# Substitutions in a nanobody against a Flexistipes response regulatory domain

An isoleucine on a target helix lay at the heart of the site, met by several binder side chains and flanked by an arginine and a lysine. The target was a response regulatory domain-containing protein from Flexistipes, and the binder was a nanobody. All structures and binding effects were computed rather than measured.

Target sequence: MKILLVDDEKHFKNIFSILSRKYKFQFECAENIKEAIRLIKLHNFDLAVIDYSLPDGNGTELNRFIKLNHPSLKTALSTGYTDMVENTANGDFDYYIRKDRIVLFMEKHLNN

Starting binder: EVQLVESGGGLVQAGGSLRLSCVASGISLDGLLLAWYRQPPGNERDWVATILDDTTNYADSVKGRFTVSRDNAKNTLYLQMNSLEPEDTATYYCWDHQNNIWGQGTLVTVSS

Here is the predicted structure of the unmutated complex.
Amino acid sequence: MKILLVDDEKHFKNIFSILSRKYKFQFECAENIKEAIRLIKLHNFDLAVIDYSLPDGNGTELNRFIKLNHPSLKTALSTGYTDMVENTANGDFDYYIRKDRIVLFMEKHLNN
Amino acid sequence: EVQLVESGGGLVQAGGSLRLSCVASGISLDGLLLAWYRQPPGNERDWVATILDDTTNYADSVKGRFTVSRDNAKNTLYLQMNSLEPEDTATYYCWDHQNNIWGQGTLVTVSS
Repeated sequence: MKILLVDDEKHFKNIFSILSRKYKFQFECAENIKEAIRLIKLHNFDLAVIDYSLPDGNGTELNRFIKLNHPSLKTALSTGYTDMVENTANGDFDYYIRKDRIVLFMEKHLNN
Repeated sequence: EVQLVESGGGLVQAGGSLRLSCVASGISLDGLLLAWYRQPPGNERDWVATILDDTTNYADSVKGRFTVSRDNAKNTLYLQMNSLEPEDTATYYCWDHQNNIWGQGTLVTVSS
């Protein structure tokens, strides 16, 4: 399984690093939408975990690109406590995850 | 109230060892993703080590010298630091990812 993490926070990379060791998946990290699109064109990902707030836009913009151009790529919106309140109601994401629950989400989806 | 309290910091000569402790109250550490970070004087917090169950991961700068561990019976996270160098001088913090809680920090000073 190969996962794209789209998040500009360094500690989230470190979280995914330990999750990848524990659950034996591969991942790439993009810190913005432009980088994420470049990686999507270069690799076949099974899941994209996308932060709502990104330096060059919001995660819903990236999700629209993915749904139009890469419809088999599953997407998860990853929200912090403040982000979650305002913006999850209108998503076309396959999953909605609080960042503090990412371990449980990955455990459910990677631990068949 | 959930609290994390670090201890074990102090002044040590280069090449020496210290063990840091992070005692939790108000929450069980069992099953949590826990980390050590450090903040050198005048710099940003840097990741040091992460533990999730039996899986650990380390920053390159500390691999082979530092060991993170957990004692669930004592509700305590540990960082064993060996072969200390002046560059390890920092305030060390423990972090609970799930609740986004930081300890107050414990100062480690490594003299040459």

Numbering is sequential along each chain, not by an antibody scheme. Binder Leu33, Thr50, Leu52 and Thr55 surrounded that isoleucine, Ile18, and both leucines also reached target Val103. Binder Asp53 formed a salt bridge with target Lys22, while framework residues Tyr37 and Trp47 rested against target His11 and Asn14, respectively.

## D30E/N57E/H97Y

After D30E/N57E/H97Y, the binder was predicted to hold the target more tightly than the starting design did. In CDR3, Tyr97 kept the histidine's contact with target Ile15 and its hydrogen bond to the Lys99 backbone. It added packing against target Phe12, Lys99, Asp100 and Ile102 and a backbone hydrogen bond to Tyr81, although binder Trp95 lost touch with Ile15.

In CDR2, Glu57 stayed against target Arg21 and gained a hydrogen bond to Ser17. Binder position 30 made no steady contact in either form. The larger ring plausibly filled its partly hydrophobic site better, but no substitution was isolated. All three were carried forward.

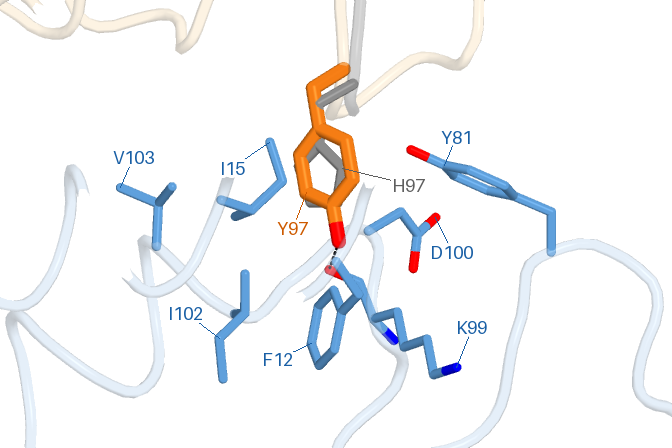
H97Y is shown with the old side chain in gray, the new one in orange, and target residues including Phe12, Ile15 and Lys99 in blue. These views use one predicted model apiece and draw its polar contacts as dashes; the text follows the consensus of the predictions, so the two can differ.

## T50M/L52I/N100T

Introducing T50M/L52I/N100T decreased predicted affinity relative to the running best. The pose shifted, and Met50 reached beyond target Ile18 to Asn14 and Ile15. Ile52 kept target Ile18 but lost Lys22 and Val103, and Thr100 gave up the asparagine's contact with target Tyr81. Binder Glu57 also lost its hydrogen bond. These losses may have outweighed the new packing.

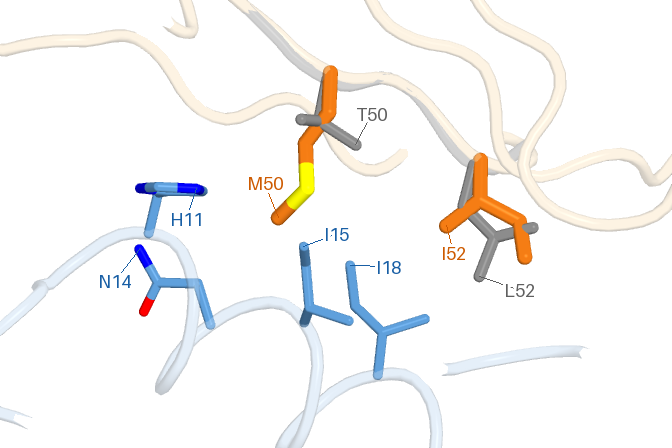
L52I and T50M appear near target Asn14, Ile15 and Ile18, with the old binder laid onto the new pose.

## L52V/T55Y/Y97Q

Predicted binding under L52V/T55Y/Y97Q was severely impaired. The variant could not be placed reliably, so its contacts were unknown. It shortened the leucine beside target Ile18 and Val103, put a bulky ring where Thr55 had met target Arg21, and removed the ring beside target Phe12. Any of these could have contributed.

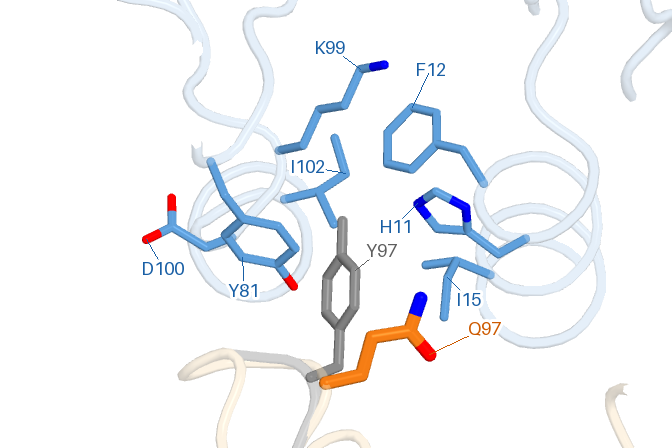
Y97Q is laid onto the earlier pose near target Phe12, Ile15 and Lys99.

## L52K

After L52K, the modelled binder held the target far more loosely than the running best did. Leu52 had lain against target Ile18, Lys22 and Val103, whereas the lysine variant had no dependable pose. A positive charge was probably ill suited to a nonpolar patch bordered by another lysine.

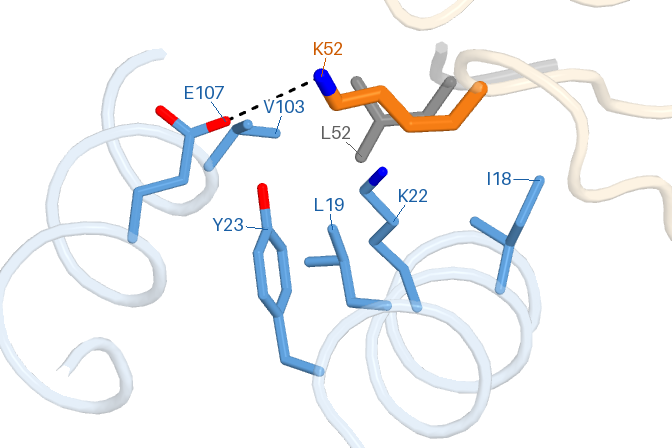
L52K is shown with target Ile18, Lys22 and Val103.

## I51V/E57S/N100W

Introducing I51V/E57S/N100W greatly decreased computed affinity. No trustworthy pose emerged. Binder Ile51 had only grazed target Ile18, while Glu57 had engaged target Ser17 and Arg21, and binder Asn100 had touched Tyr81. Lost charge, added bulk or altered packing within the nanobody could each have been responsible.

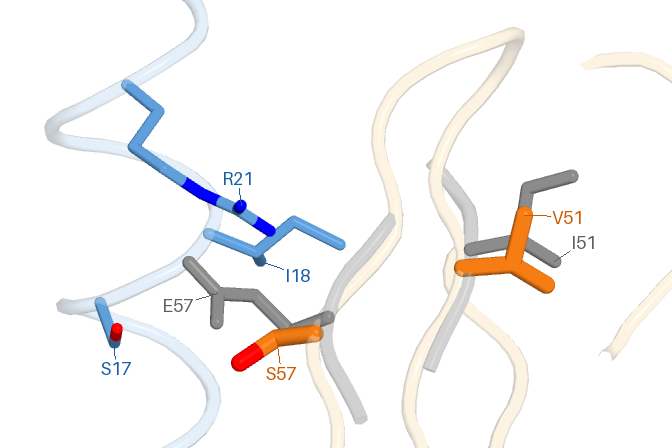
E57S and I51V appear with target Ser17, Ile18 and Arg21.

## E57D

Predicted binding under E57D was greatly improved. Asp57 retained the hydrogen bond to target Ser17 and the contact with Arg21, while its other packing moved from Ser17 to Ile18. The shorter side chain may have fitted the same charge more snugly against the helix, with less flexibility to lose, though the small contact change hardly explained so large a gain. This variant became the running best.

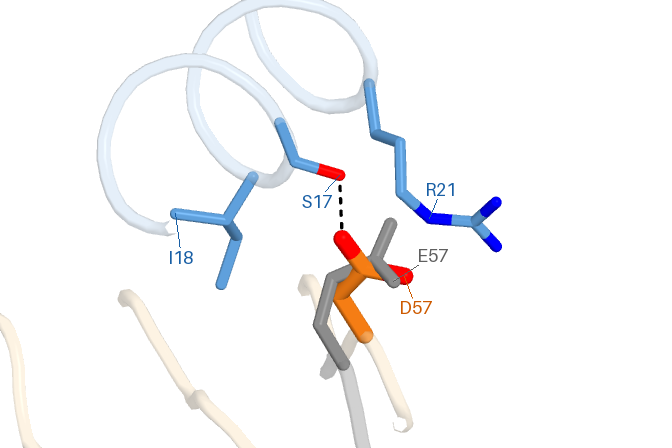
E57D is shown beside target Ser17, Ile18 and Arg21.

## Y97M

After Y97M, the binder was expected to grip the target much more loosely than the running best. Tyr97 had nestled against target Phe12, Ile15 and Lys99, and methionine left the complex without a reliable arrangement. A flexible hydrophobic chain apparently could not replace a flat aromatic ring.

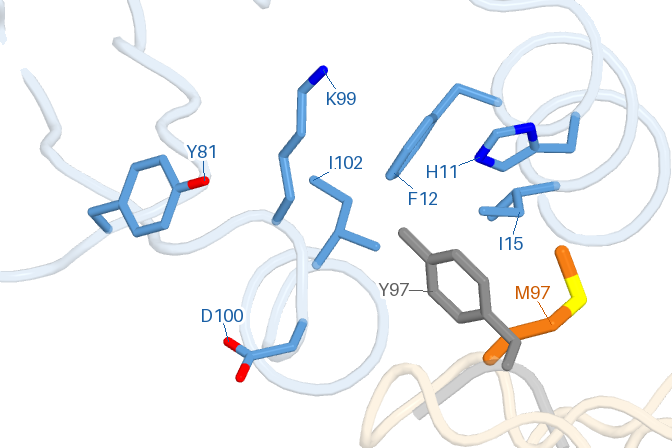
Y97M appears among target Phe12, Ile15, Tyr81 and Lys99.

## D53E

Introducing D53E left predicted affinity essentially unchanged. Glu53 formed the same salt bridge with target Lys22, suggesting that this flexible partner accommodated either length of acid. The running best kept Asp53.

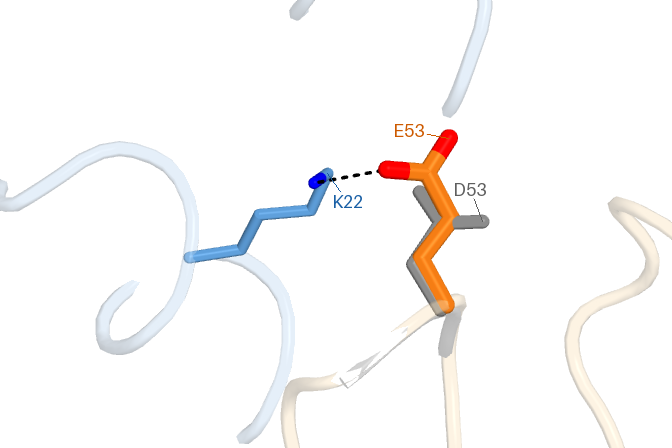
D53E is shown with target Lys22.

## L52Y/D53N/Y97F

Modelled binding under L52Y/D53N/Y97F was strongly impaired. The binder's placement was too uncertain to assign contacts. Tyr52 may have crowded target Ile18 and Val103, Asn53 lacked the charge that had paired with target Lys22, and Phe97 lacked the tyrosine hydroxyl. This variant alone could not separate those effects.

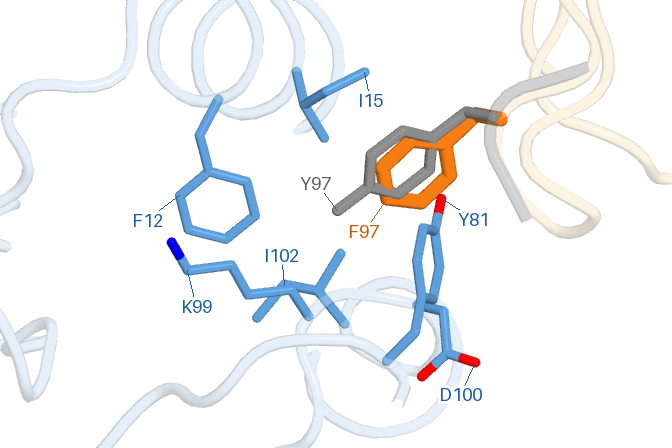
Y97F is laid onto the earlier pose beside target Phe12, Ile15 and Lys99.

## Y97F

After Y97F alone, the binder was predicted to hold on about as tightly as the running best. Phe97 kept target Phe12 and Ile15, trading the packing and hydrogen bond at Lys99 for contacts with Asp100 and Ile102 and a backbone hydrogen bond to Tyr81. The hydroxyl therefore seemed dispensable, which pointed to L52Y or D53N in the preceding variant. Tyr97 was retained.

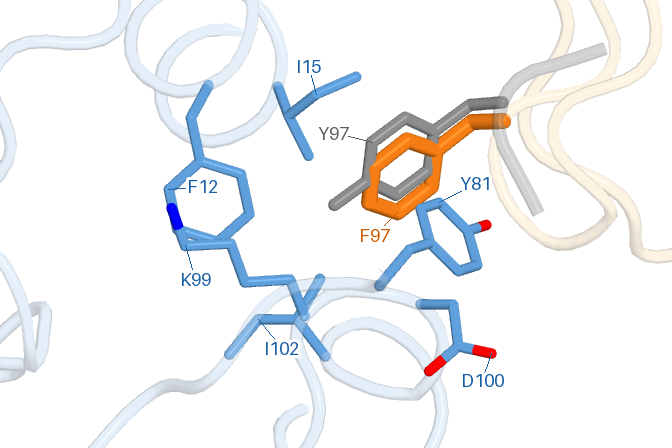
Y97F appears with target Phe12, Ile15, Tyr81 and Ile102.

## T55E

Introducing T55E decreased predicted affinity. Like the threonine, Glu55 touched target Ile18, Arg21 and Lys22, but it formed no salt bridge with either basic residue. Nearby, binder Asp57 gained a salt bridge to Arg21 and lost its contact with Ile18. Close packing around Ile18 may have mattered more than additional charge pairing.

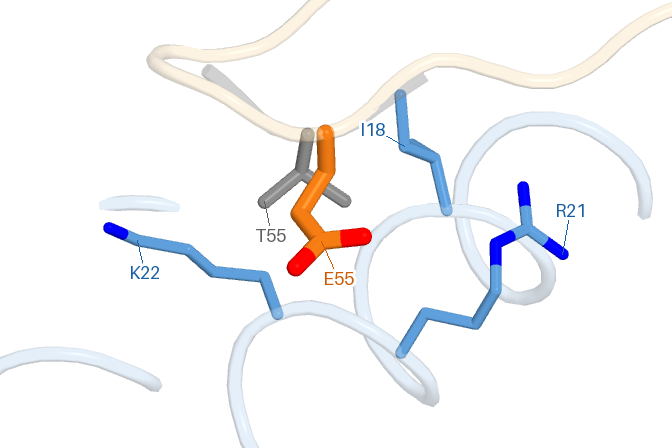
T55E is shown beside target Ile18, Arg21 and Lys22.

## D53Q/T55D/Y97D

Computed binding under D53Q/T55D/Y97D was sharply impaired. No credible pose was obtained. The variant neutralized the partner of target Lys22, placed an acid near Ile18, and replaced the ring against Phe12 and Ile15 with a small charged group. Burying that charge would probably be costly, but its share was unresolved.

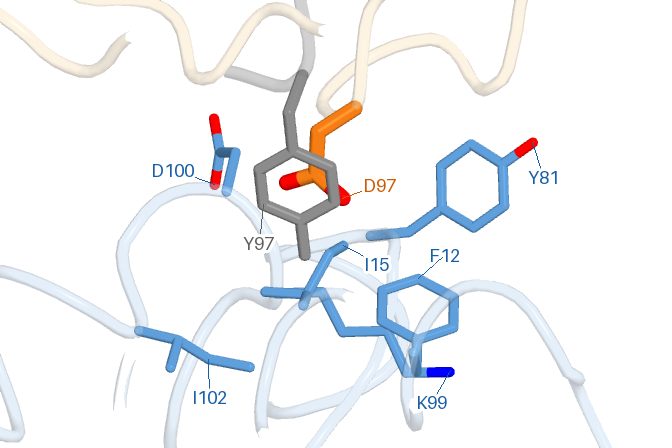
Y97D appears near target Phe12, Ile15 and Asp100.

## D53Y/T55Q/Y97F

After D53Y/T55Q/Y97F, the predicted hold on the target was far looser than that of the running best. Tyr53 lay against target Lys22 and hydrogen bonded to Glu107, while binder Asp54 took over the salt bridge. Gln55 kept the threonine's partners, but binder Asp57 again exchanged its Ile18 contact for a salt bridge with target Arg21. Phe97 still met target Phe12 and Ile15 and had been neutral alone, so the other substitutions were the likelier causes.

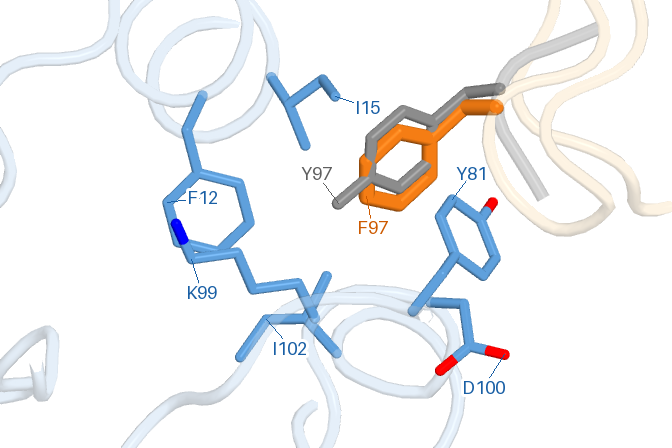
Y97F is shown among target Phe12, Ile15, Lys99 and Ile102.

## T55V/D57L/Y97F

Introducing T55V/D57L/Y97F lowered the binder's expected affinity. Val55 preserved the threonine's contacts, and Phe97 behaved as it had alone. Leu57 lay against target Ser17, Ile18 and Arg21 but could not form the aspartate's hydrogen bond to Ser17. Losing that bond and the charge near Arg21 was a plausible cause, although T55V could not be excluded.

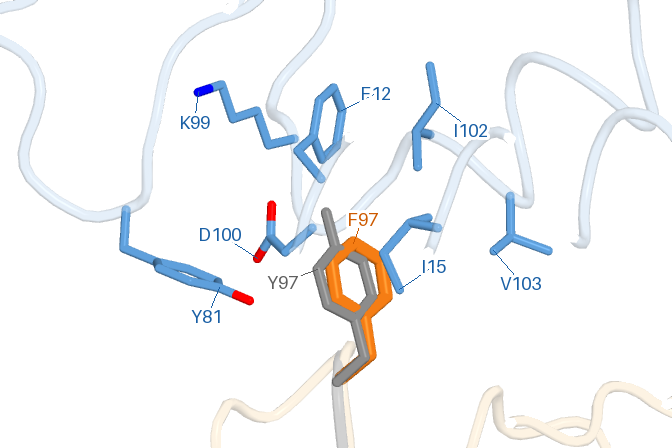
Y97F appears beside target Phe12, Ile15, Ile102 and Val103.

## L52S

Predicted binding under L52S was heavily impaired. The modelled complex had no well-defined pose. Serine was presumably too small and polar to cover target Ile18 and Val103 as leucine had. Together with L52K, this suggested a need for nonpolar bulk at binder position 52.

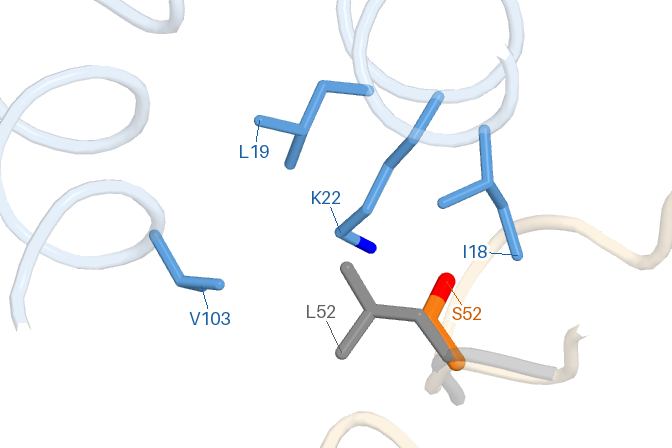
L52S is laid onto the earlier pose near target Ile18, Lys22 and Val103.

## L33Q/D57E/Y97F

After L33Q/D57E/Y97F, the binder was predicted to hold on far more loosely than the running best. Its contacts could not be established. Gln33 introduced a polar amide where leucine had met target Ile15, Ile18 and Val103. However, D57E reversed an earlier large gain, so the loss could not be assigned to L33Q alone.

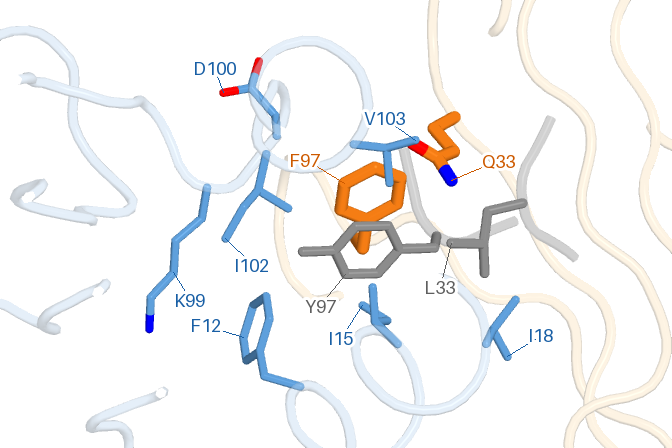
Y97F and L33Q are shown with target Phe12, Ile15, Ile18 and Val103.

## The final design: D30E/N57D/H97Y

The best design overall carried D30E/N57D/H97Y relative to the start. It was predicted to bind far better than the starting nanobody, with moderate confidence in the modelled interface.

Final binder: EVQLVESGGGLVQAGGSLRLSCVASGISLEGLLLAWYRQPPGNERDWVATILDDTTDYADSVKGRFTVSRDNAKNTLYLQMNSLEPEDTATYYCWDYQNNIWGQGTLVTVSS

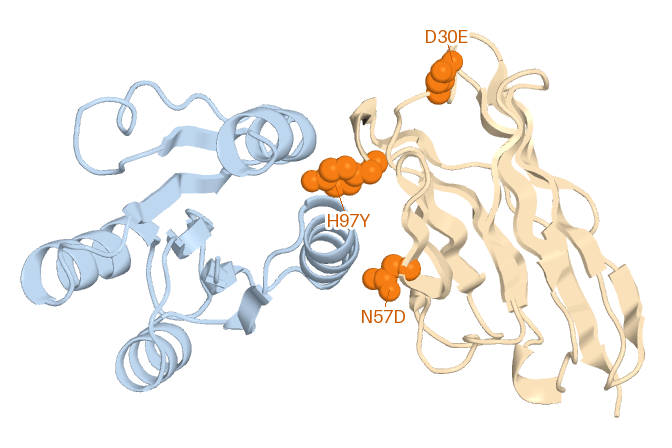
The final complex is shown with the target in pale blue, the binder in pale orange, and the side chains changed by D30E/N57D/H97Y as orange spheres.

The predictions favored nonpolar cover for target Ile15, Ile18 and Val103, supplied by binder Leu33 and Leu52, with the clearest evidence for Leu52. At binder position 97 they favored tyrosine or phenylalanine against target Phe12 and Ile15. Along the polar edge they favored a short acid at binder position 57 beside target Ser17 and Arg21, threonine at 55, and either acid at 53 opposite target Lys22.

Single substitutions argued against lysine or serine at binder position 52, methionine at 97, and glutamate at 55 or 57. Variants that removed the acid at 53 or 57 also had weaker predicted binding, although those substitutions were only tested in combination.